The surface this nanobody came to cover was a mostly helical stretch of aromatic, aliphatic and charged side chains, fringed by a few loop residues. It belongs to an arthropod homolog of cytochrome c oxidase assembly factor 6.

Target sequence: MSFPNKKARQACWRARDNYWLCLDQNQDEVSPCEAMRDIFEKMCPSTWVKHFDRKRDYEKFKNKILNEGIDPLDTRENK

Starting nanobody: EVQLVESGGGLVQAGGSLRLSCAASGFTGPVGLTDWYRQAPGKQRVVVASIFSDGFILYSNSVKGRFTISRDNAKNTVYLQMNSLKPEDTAVYYCAAIEQIGPKVYRLYWGQGTQVTVSS

This is the structural model for those sequences.
Amino acid sequence: MSFPNKKARQACWRARDNYWLCLDQNQDEVSPCEAMRDIFEKMCPSTWVKHFDRKRDYEKFKNKILNEGIDPLDTRENK
Amino acid sequence: EVQLVESGGGLVQAGGSLRLSCAASGFTGPVGLTDWYRQAPGKQRVVVASIFSDGFILYSNSVKGRFTISRDNAKNTVYLQMNSLKPEDTAVYYCAAIEQIGPKVYRLYWGQGTQVTVSS
Repeated sequence: MSFPNKKARQACWRARDNYWLCLDQNQDEVSPCEAMRDIFEKMCPSTWVKHFDRKRDYEKFKNKILNEGIDPLDTRENK
Repeated sequence: EVQLVESGGGLVQAGGSLRLSCAASGFTGPVGLTDWYRQAPGKQRVVVASIFSDGFILYSNSVKGRFTISRDNAKNTVYLQMNSLKPEDTAVYYCAAIEQIGPKVYRLYWGQGTQVTVSS
């Protein structure tokens, strides 16, 4: 499903970003972000809300794996 | 087991085109998401295009209008058509796939990467 115009798409993406920022600041808890969630759902078509929710879920999973799989180099060898 | 094999990288002049392929094998469950990532020298790996199992597609702003992701389910292959290439597109390109094995339970697989170099 596409947007009716570029301005509507930008409003949706800004609302998404604001909501995602709130989630980042609140350990993915939705309740303190309900106002931002409401705006996100109003500004975006429902199919885009669904796909953005899935995208966030997958990105959080991928970031978790990447952080757990990265071993820091031991730099305390010599000064 | 599960393998993702990228191909189609190379050296190309600015303004040119390349098509990358990500051939998949060995999955036992549904693949919910396939991404193309790129990693430029000295930079973090970033996603440039995504295709979901239902065909929904997302692009990063830096490639939108120039790159096209597609999938051929018969060949278990995801493609990235890259047009109007710029020197800043120079990077190692990786495909990554998320297999869904349960409600919110996932496995992540990476390909080996394929080098794309865009000269001016």

Every structure and outcome here was computed from a predicted interface, not measured. Each trial made one or two swaps in the parent sequence, meaning the best nanobody so far. Numbering is sequential along each chain, not by an antibody scheme.

## Trial 1: I98D and Y106V

Both swaps fell in CDR3, whose contacts were unknown because the starting nanobody could not be placed reliably on the target. Predicted binding deteriorated. The variant could not be placed either, so no contacts explained the drop.

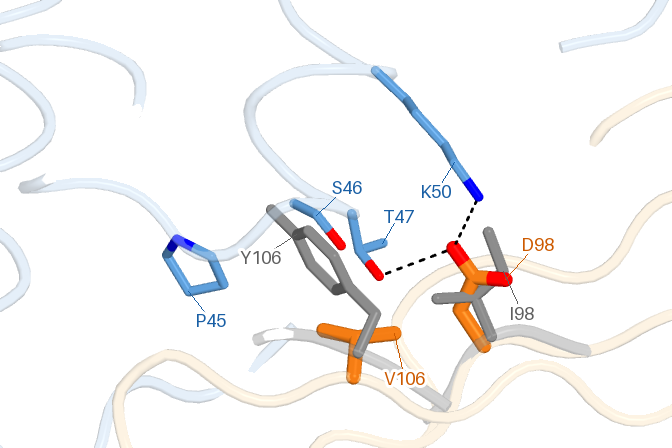
I98D and Y106V, with the old binder overlaid on the new pose, old side chains gray, new ones orange, and target P45, S46, T47 and K50 blue. The close-ups each come from a single predicted structure, whose polar contacts are dashed; the discussion ignores those that don't recur across predictions.

## Trial 2: I98R and L108E

Two hydrophobic CDR3 residues, their partners still unknown, became charged. The variant was predicted to associate less readily than the parent sequence. Its position remained uncertain, though losing hydrophobic surface may have hurt.

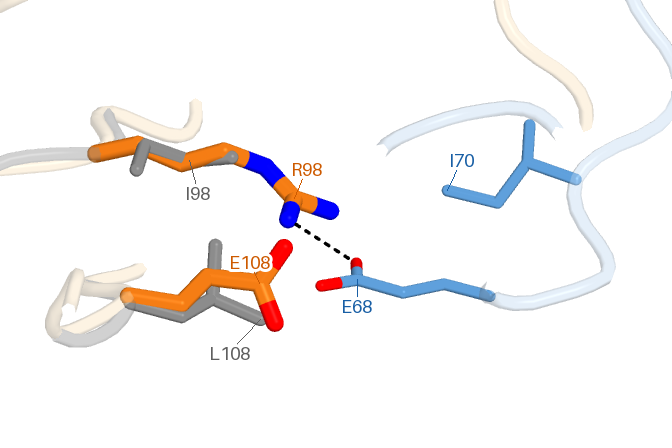
I98R and L108E near target E68 and I70, with the old binder overlaid on the new pose.

## Trial 3: D54E

This swap lengthened a CDR2 aspartate, which had no assignable contacts, by one carbon. Predicted affinity rose sharply, and the variant became the parent sequence. The nanobody now had a credible pose, with its E54 forming a salt bridge to the target's R54. Since the charge was unchanged, the extra reach probably allowed a more comfortable pairing.

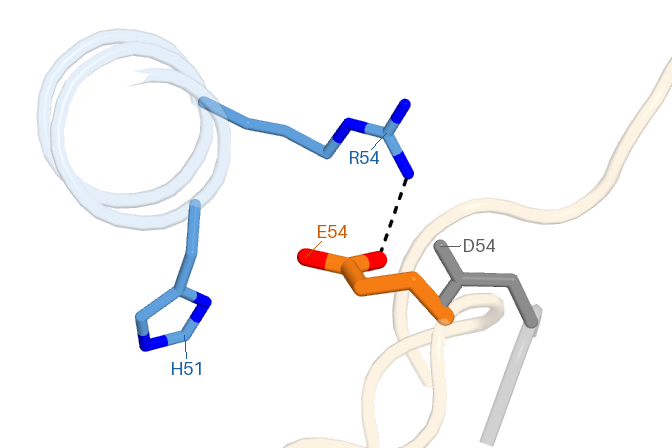
D54E beside target H51 and R54.

## Trial 4: F52Y and K104S

In CDR2, F52 rested against the target's H51, K55 and Y58, while CDR3's K104 formed a salt bridge with target D57. Modelled engagement stayed about level, and neither swap was kept. The pose shifted, with Y52 retaining the same neighbours and S104 only grazing D57. A gain from tyrosine might have offset the lost bridge, or both effects might have been small.

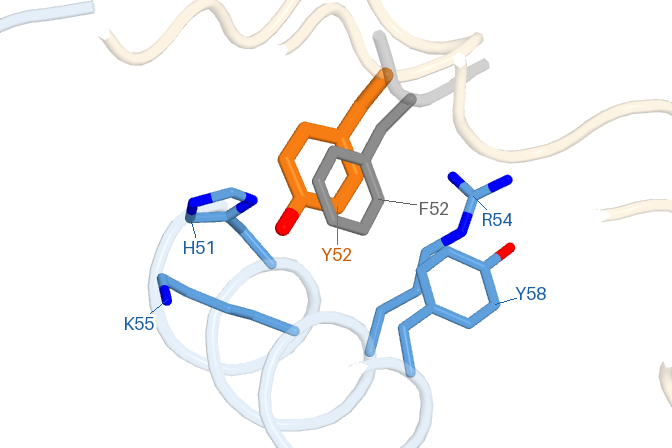
F52Y among target H51, R54, K55 and Y58.

## Trial 5: F52Y and Q100E

The same swap at F52 was paired with one at CDR3's Q100, which had no lasting contact. Predicted binding improved, and both entered the parent sequence. In a shifted pose, Y52 still met target H51, K55 and Y58, while E100 gained a salt bridge to target R54 and a hydrogen bond to Y58. Those polar links may have helped, but neither swap was tested alone.

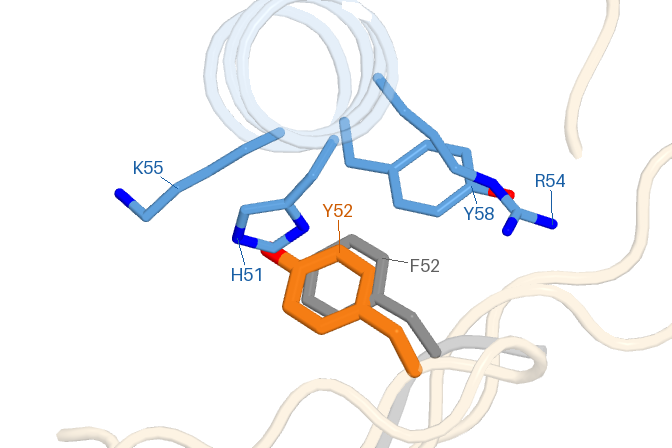
F52Y with target H51, R54, K55 and Y58.

## Trial 6: I98Q and Y106R

The nanobody's I98 lay against target Y58, F61 and K62, and its Y106 against D57, Y58 and F61. The variant was predicted to associate far less readily. No reliable pose survived, suggesting that these polar replacements could not supply the hydrophobic cover the target's two rings needed.

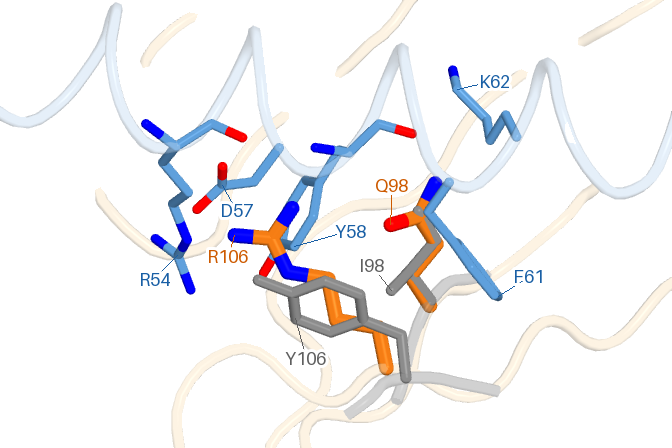
I98Q and Y106R overlaid on the earlier pose, beside target R54, D57, Y58, F61 and K62.

## Trial 7: F56S and Y106W

CDR2's F56 leaned on target W48 and H51, while Y106 covered target D57, Y58 and F61. Much predicted affinity was lost. S56 merely brushed target M1 and H51. W106 kept its partners and added target N78, including a backbone hydrogen bond, and the nanobody's W110 reached target P72. Losing the ring at 56 plausibly outweighed these additions, although the tryptophan could also have been costly.

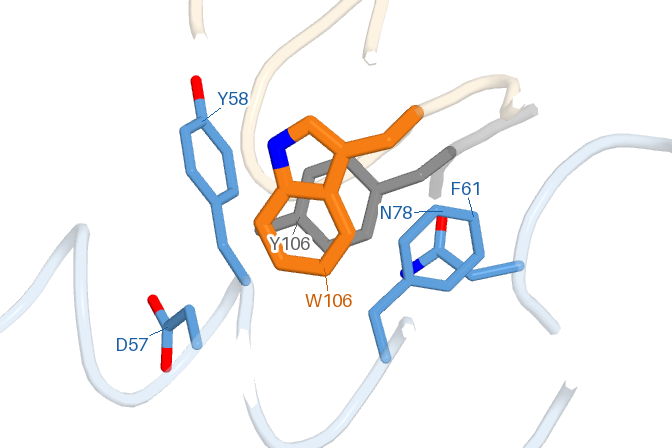
Y106W beside target D57, Y58, F61 and N78.

## Trial 8: Y52N and Y109K

Y52 sat among target H51, K55 and Y58, whereas CDR3's Y109 had no regular partner. Modelled engagement faded sharply. N52 made only a hydrogen bond to H51, and K109 found nothing. The nanobody's L58 also left target K55, though Y106 gained a hydrogen bond to target D57. The new polar contacts apparently could not replace a broad aromatic surface.

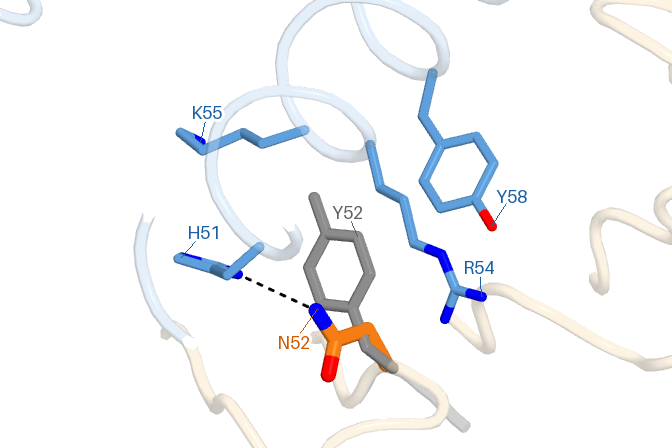
Y52N among target H51, R54, K55 and Y58.

## Trial 9: E54D and K104G

E54 and K104 lay against target R54 and D57 respectively, each forming a salt bridge. Predicted binding deteriorated. The pose moved: D54 kept its bridge but not its packing, and G104 lost contact. These losses probably outweighed Y52's new contact with R54 and Y106's new hydrogen bond to D57.

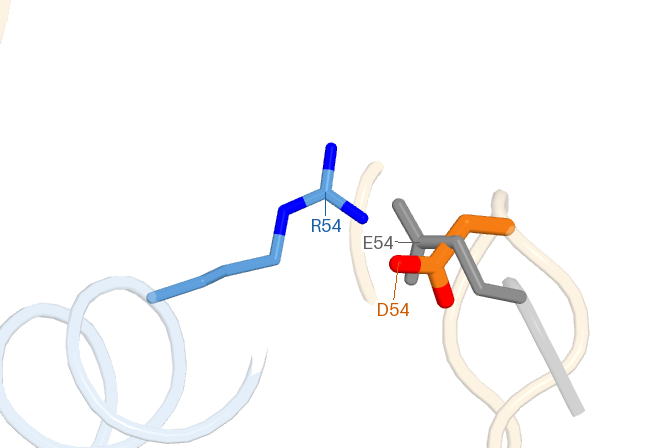
E54D beside target R54.

## Trial 10: L58D and R107I

CDR2's L58 touched target K55, and CDR3's R107 touched target L73. The variant was predicted to associate more readily and became the parent sequence. D58 formed a salt bridge with K55, while I107 only skimmed target F61 and E77. Giving the lysine an oppositely charged partner seems the likelier benefit, though the two swaps were never separated.

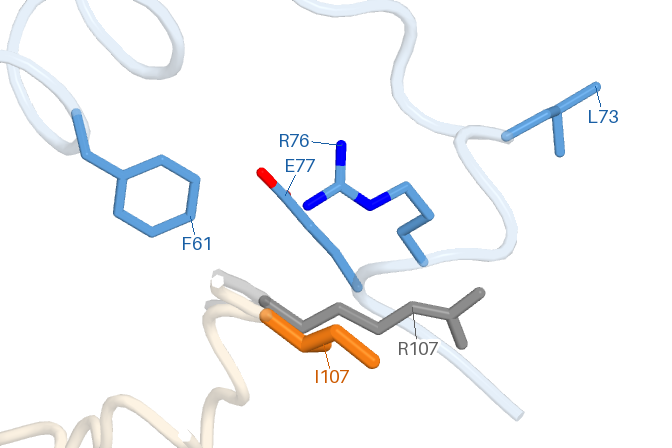
R107I near target F61, L73, R76 and E77.

## Trial 11: G55D and F56M

In CDR2, G55 had no stable contact, while F56 now nestled against target M1, T47, W48 and H51. Predicted affinity fell steeply. D55 met target W48, and M56 met target W48, H51, F52 and K55. Despite other new contacts, the nanobody's S53 and E54 lost their bonds to target R54, and I98 left target K62. Replacing a flexible glycine and a flat ring together may have disturbed how the loop sat.

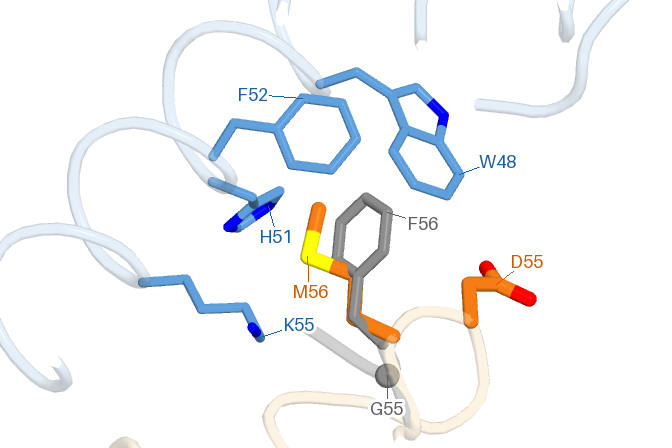
G55D and F56M near target W48, H51, F52 and K55, with the old binder overlaid on the new pose.

## Trial 12: I98W and Y109L

I98 fitted against target Y58, F61 and K62, and Y109 still lacked a partner. Modelled engagement weakened greatly. W98 kept those neighbours and L109 gained none, but the pose shifted, parting Y106 from target D57 and L108 from target F61 and I65. The tryptophan was probably too bulky to let the rest of CDR3 settle.

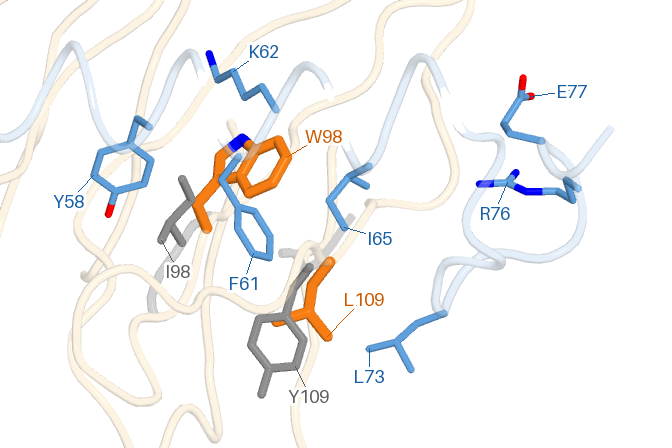
I98W and Y109L with target residues including Y58, F61, K62 and I65.

## Trial 13: Y106I

This lone swap removed the ring spanning target D57, Y58 and F61. Relative to the parent sequence, predicted binding deteriorated. I106 reached both aromatic residues but not D57. The nanobody's K104 also lost its bridge to D57, and I98 lost F61. Hydrophobicity alone seemed insufficient here, perhaps because tyrosine's length and shape supported neighbouring contacts.

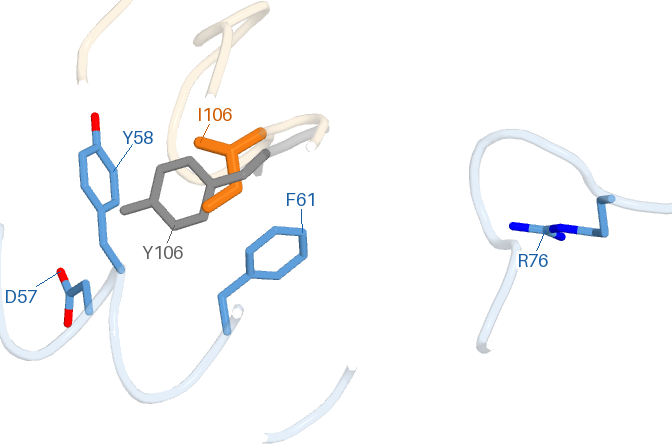
Y106I beside target D57, Y58, F61 and R76.

## Trial 14: Y52P and E100A

Y52 pressed against target H51, K55 and Y58, while E100 by now only brushed target R54 and Y58. The variant was predicted to associate far less readily. Neither replacement held a contact, the pose moved, and S53 lost its hydrogen bond to R54, although F56 gained a backbone hydrogen bond to H51. Proline likely bent CDR2 as well as removing its packing at this spot.

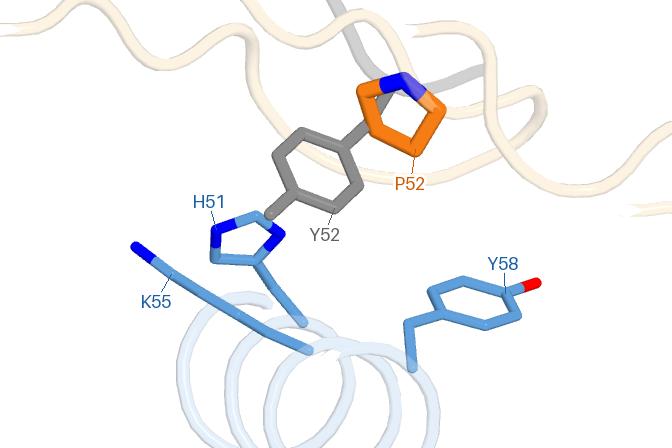
Y52P near target H51, K55 and Y58.

## Trial 15: V31E and I98V

CDR1's V31 had no persistent contact, while I98 met target Y58, F61 and K62. Predicted affinity suffered a large loss. E31 grazed target R54 and Y58, and V98 kept the same partners, but S53's bond to R54 and Y106's contact with target D57 disappeared. Either the added charge or the smaller side chain could have unsettled the fit.

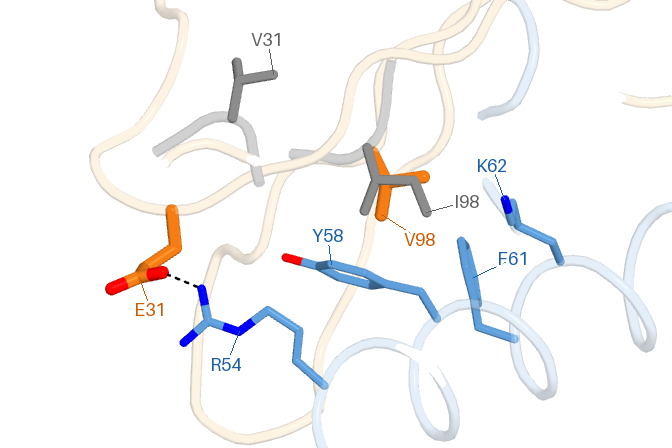
V31E and I98V beside target R54, Y58, F61 and K62.

## Trial 16: S53F and E54D

Both CDR2 residues held target R54, S53 by a hydrogen bond and E54 by packing and a salt bridge. Modelled engagement faded. F53 found no lasting partner, and D54 retained only the bridge, suggesting that the arginine was better served by several contacts than by charge pairing alone.

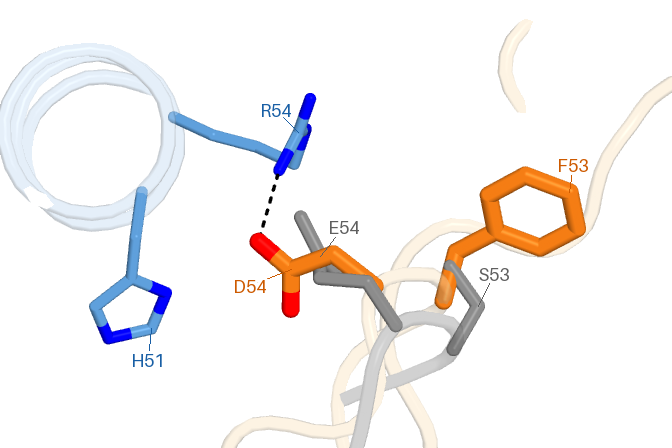
S53F and E54D beside target H51 and R54.

## What the predictions favored

The best design came from trial 10 and carried F52Y, D54E, L58D, Q100E and R107I. Its predicted binding was far better than the start's, with moderate confidence in the modelled interface.

Final nanobody: EVQLVESGGGLVQAGGSLRLSCAASGFTGPVGLTDWYRQAPGKQRVVVASIYSEGFIDYSNSVKGRFTISRDNAKNTVYLQMNSLKPEDTAVYYCAAIEEIGPKVYILYWGQGTQVTVSS

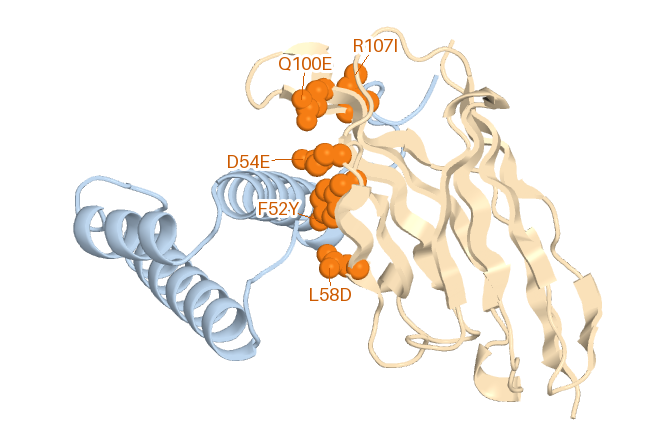
The final complex, with the target pale blue, the nanobody pale orange and side chains that differ from the start as orange spheres.

In CDR2, the predictions favored an aromatic ring at 52 against target H51, K55 and Y58, and another at 56 against target W48 and H51. Serine at 53 and glutamate at 54 suited target R54, and aspartate at 58 complemented target K55.

In CDR3, they favored isoleucine at 98 and tyrosine at 106 over target Y58 and F61, leucine at 108 against target F61 and I65, and lysine at 104 opposite target D57. The nanobody's L33, D35 and Y37 met target Y58, K62 and L66 respectively, but were never varied.

Most swaps came in pairs, so only the preferences at 54 and 106 were isolated. With that caution, the models argued against removing the rings at 52, 56 or 106, shortening E54, or making position 98 polar, larger or smaller. This target appeared to want closely fitted hydrophobic side chains on its aromatic residues, and opposite charges within easy reach of its charged ones.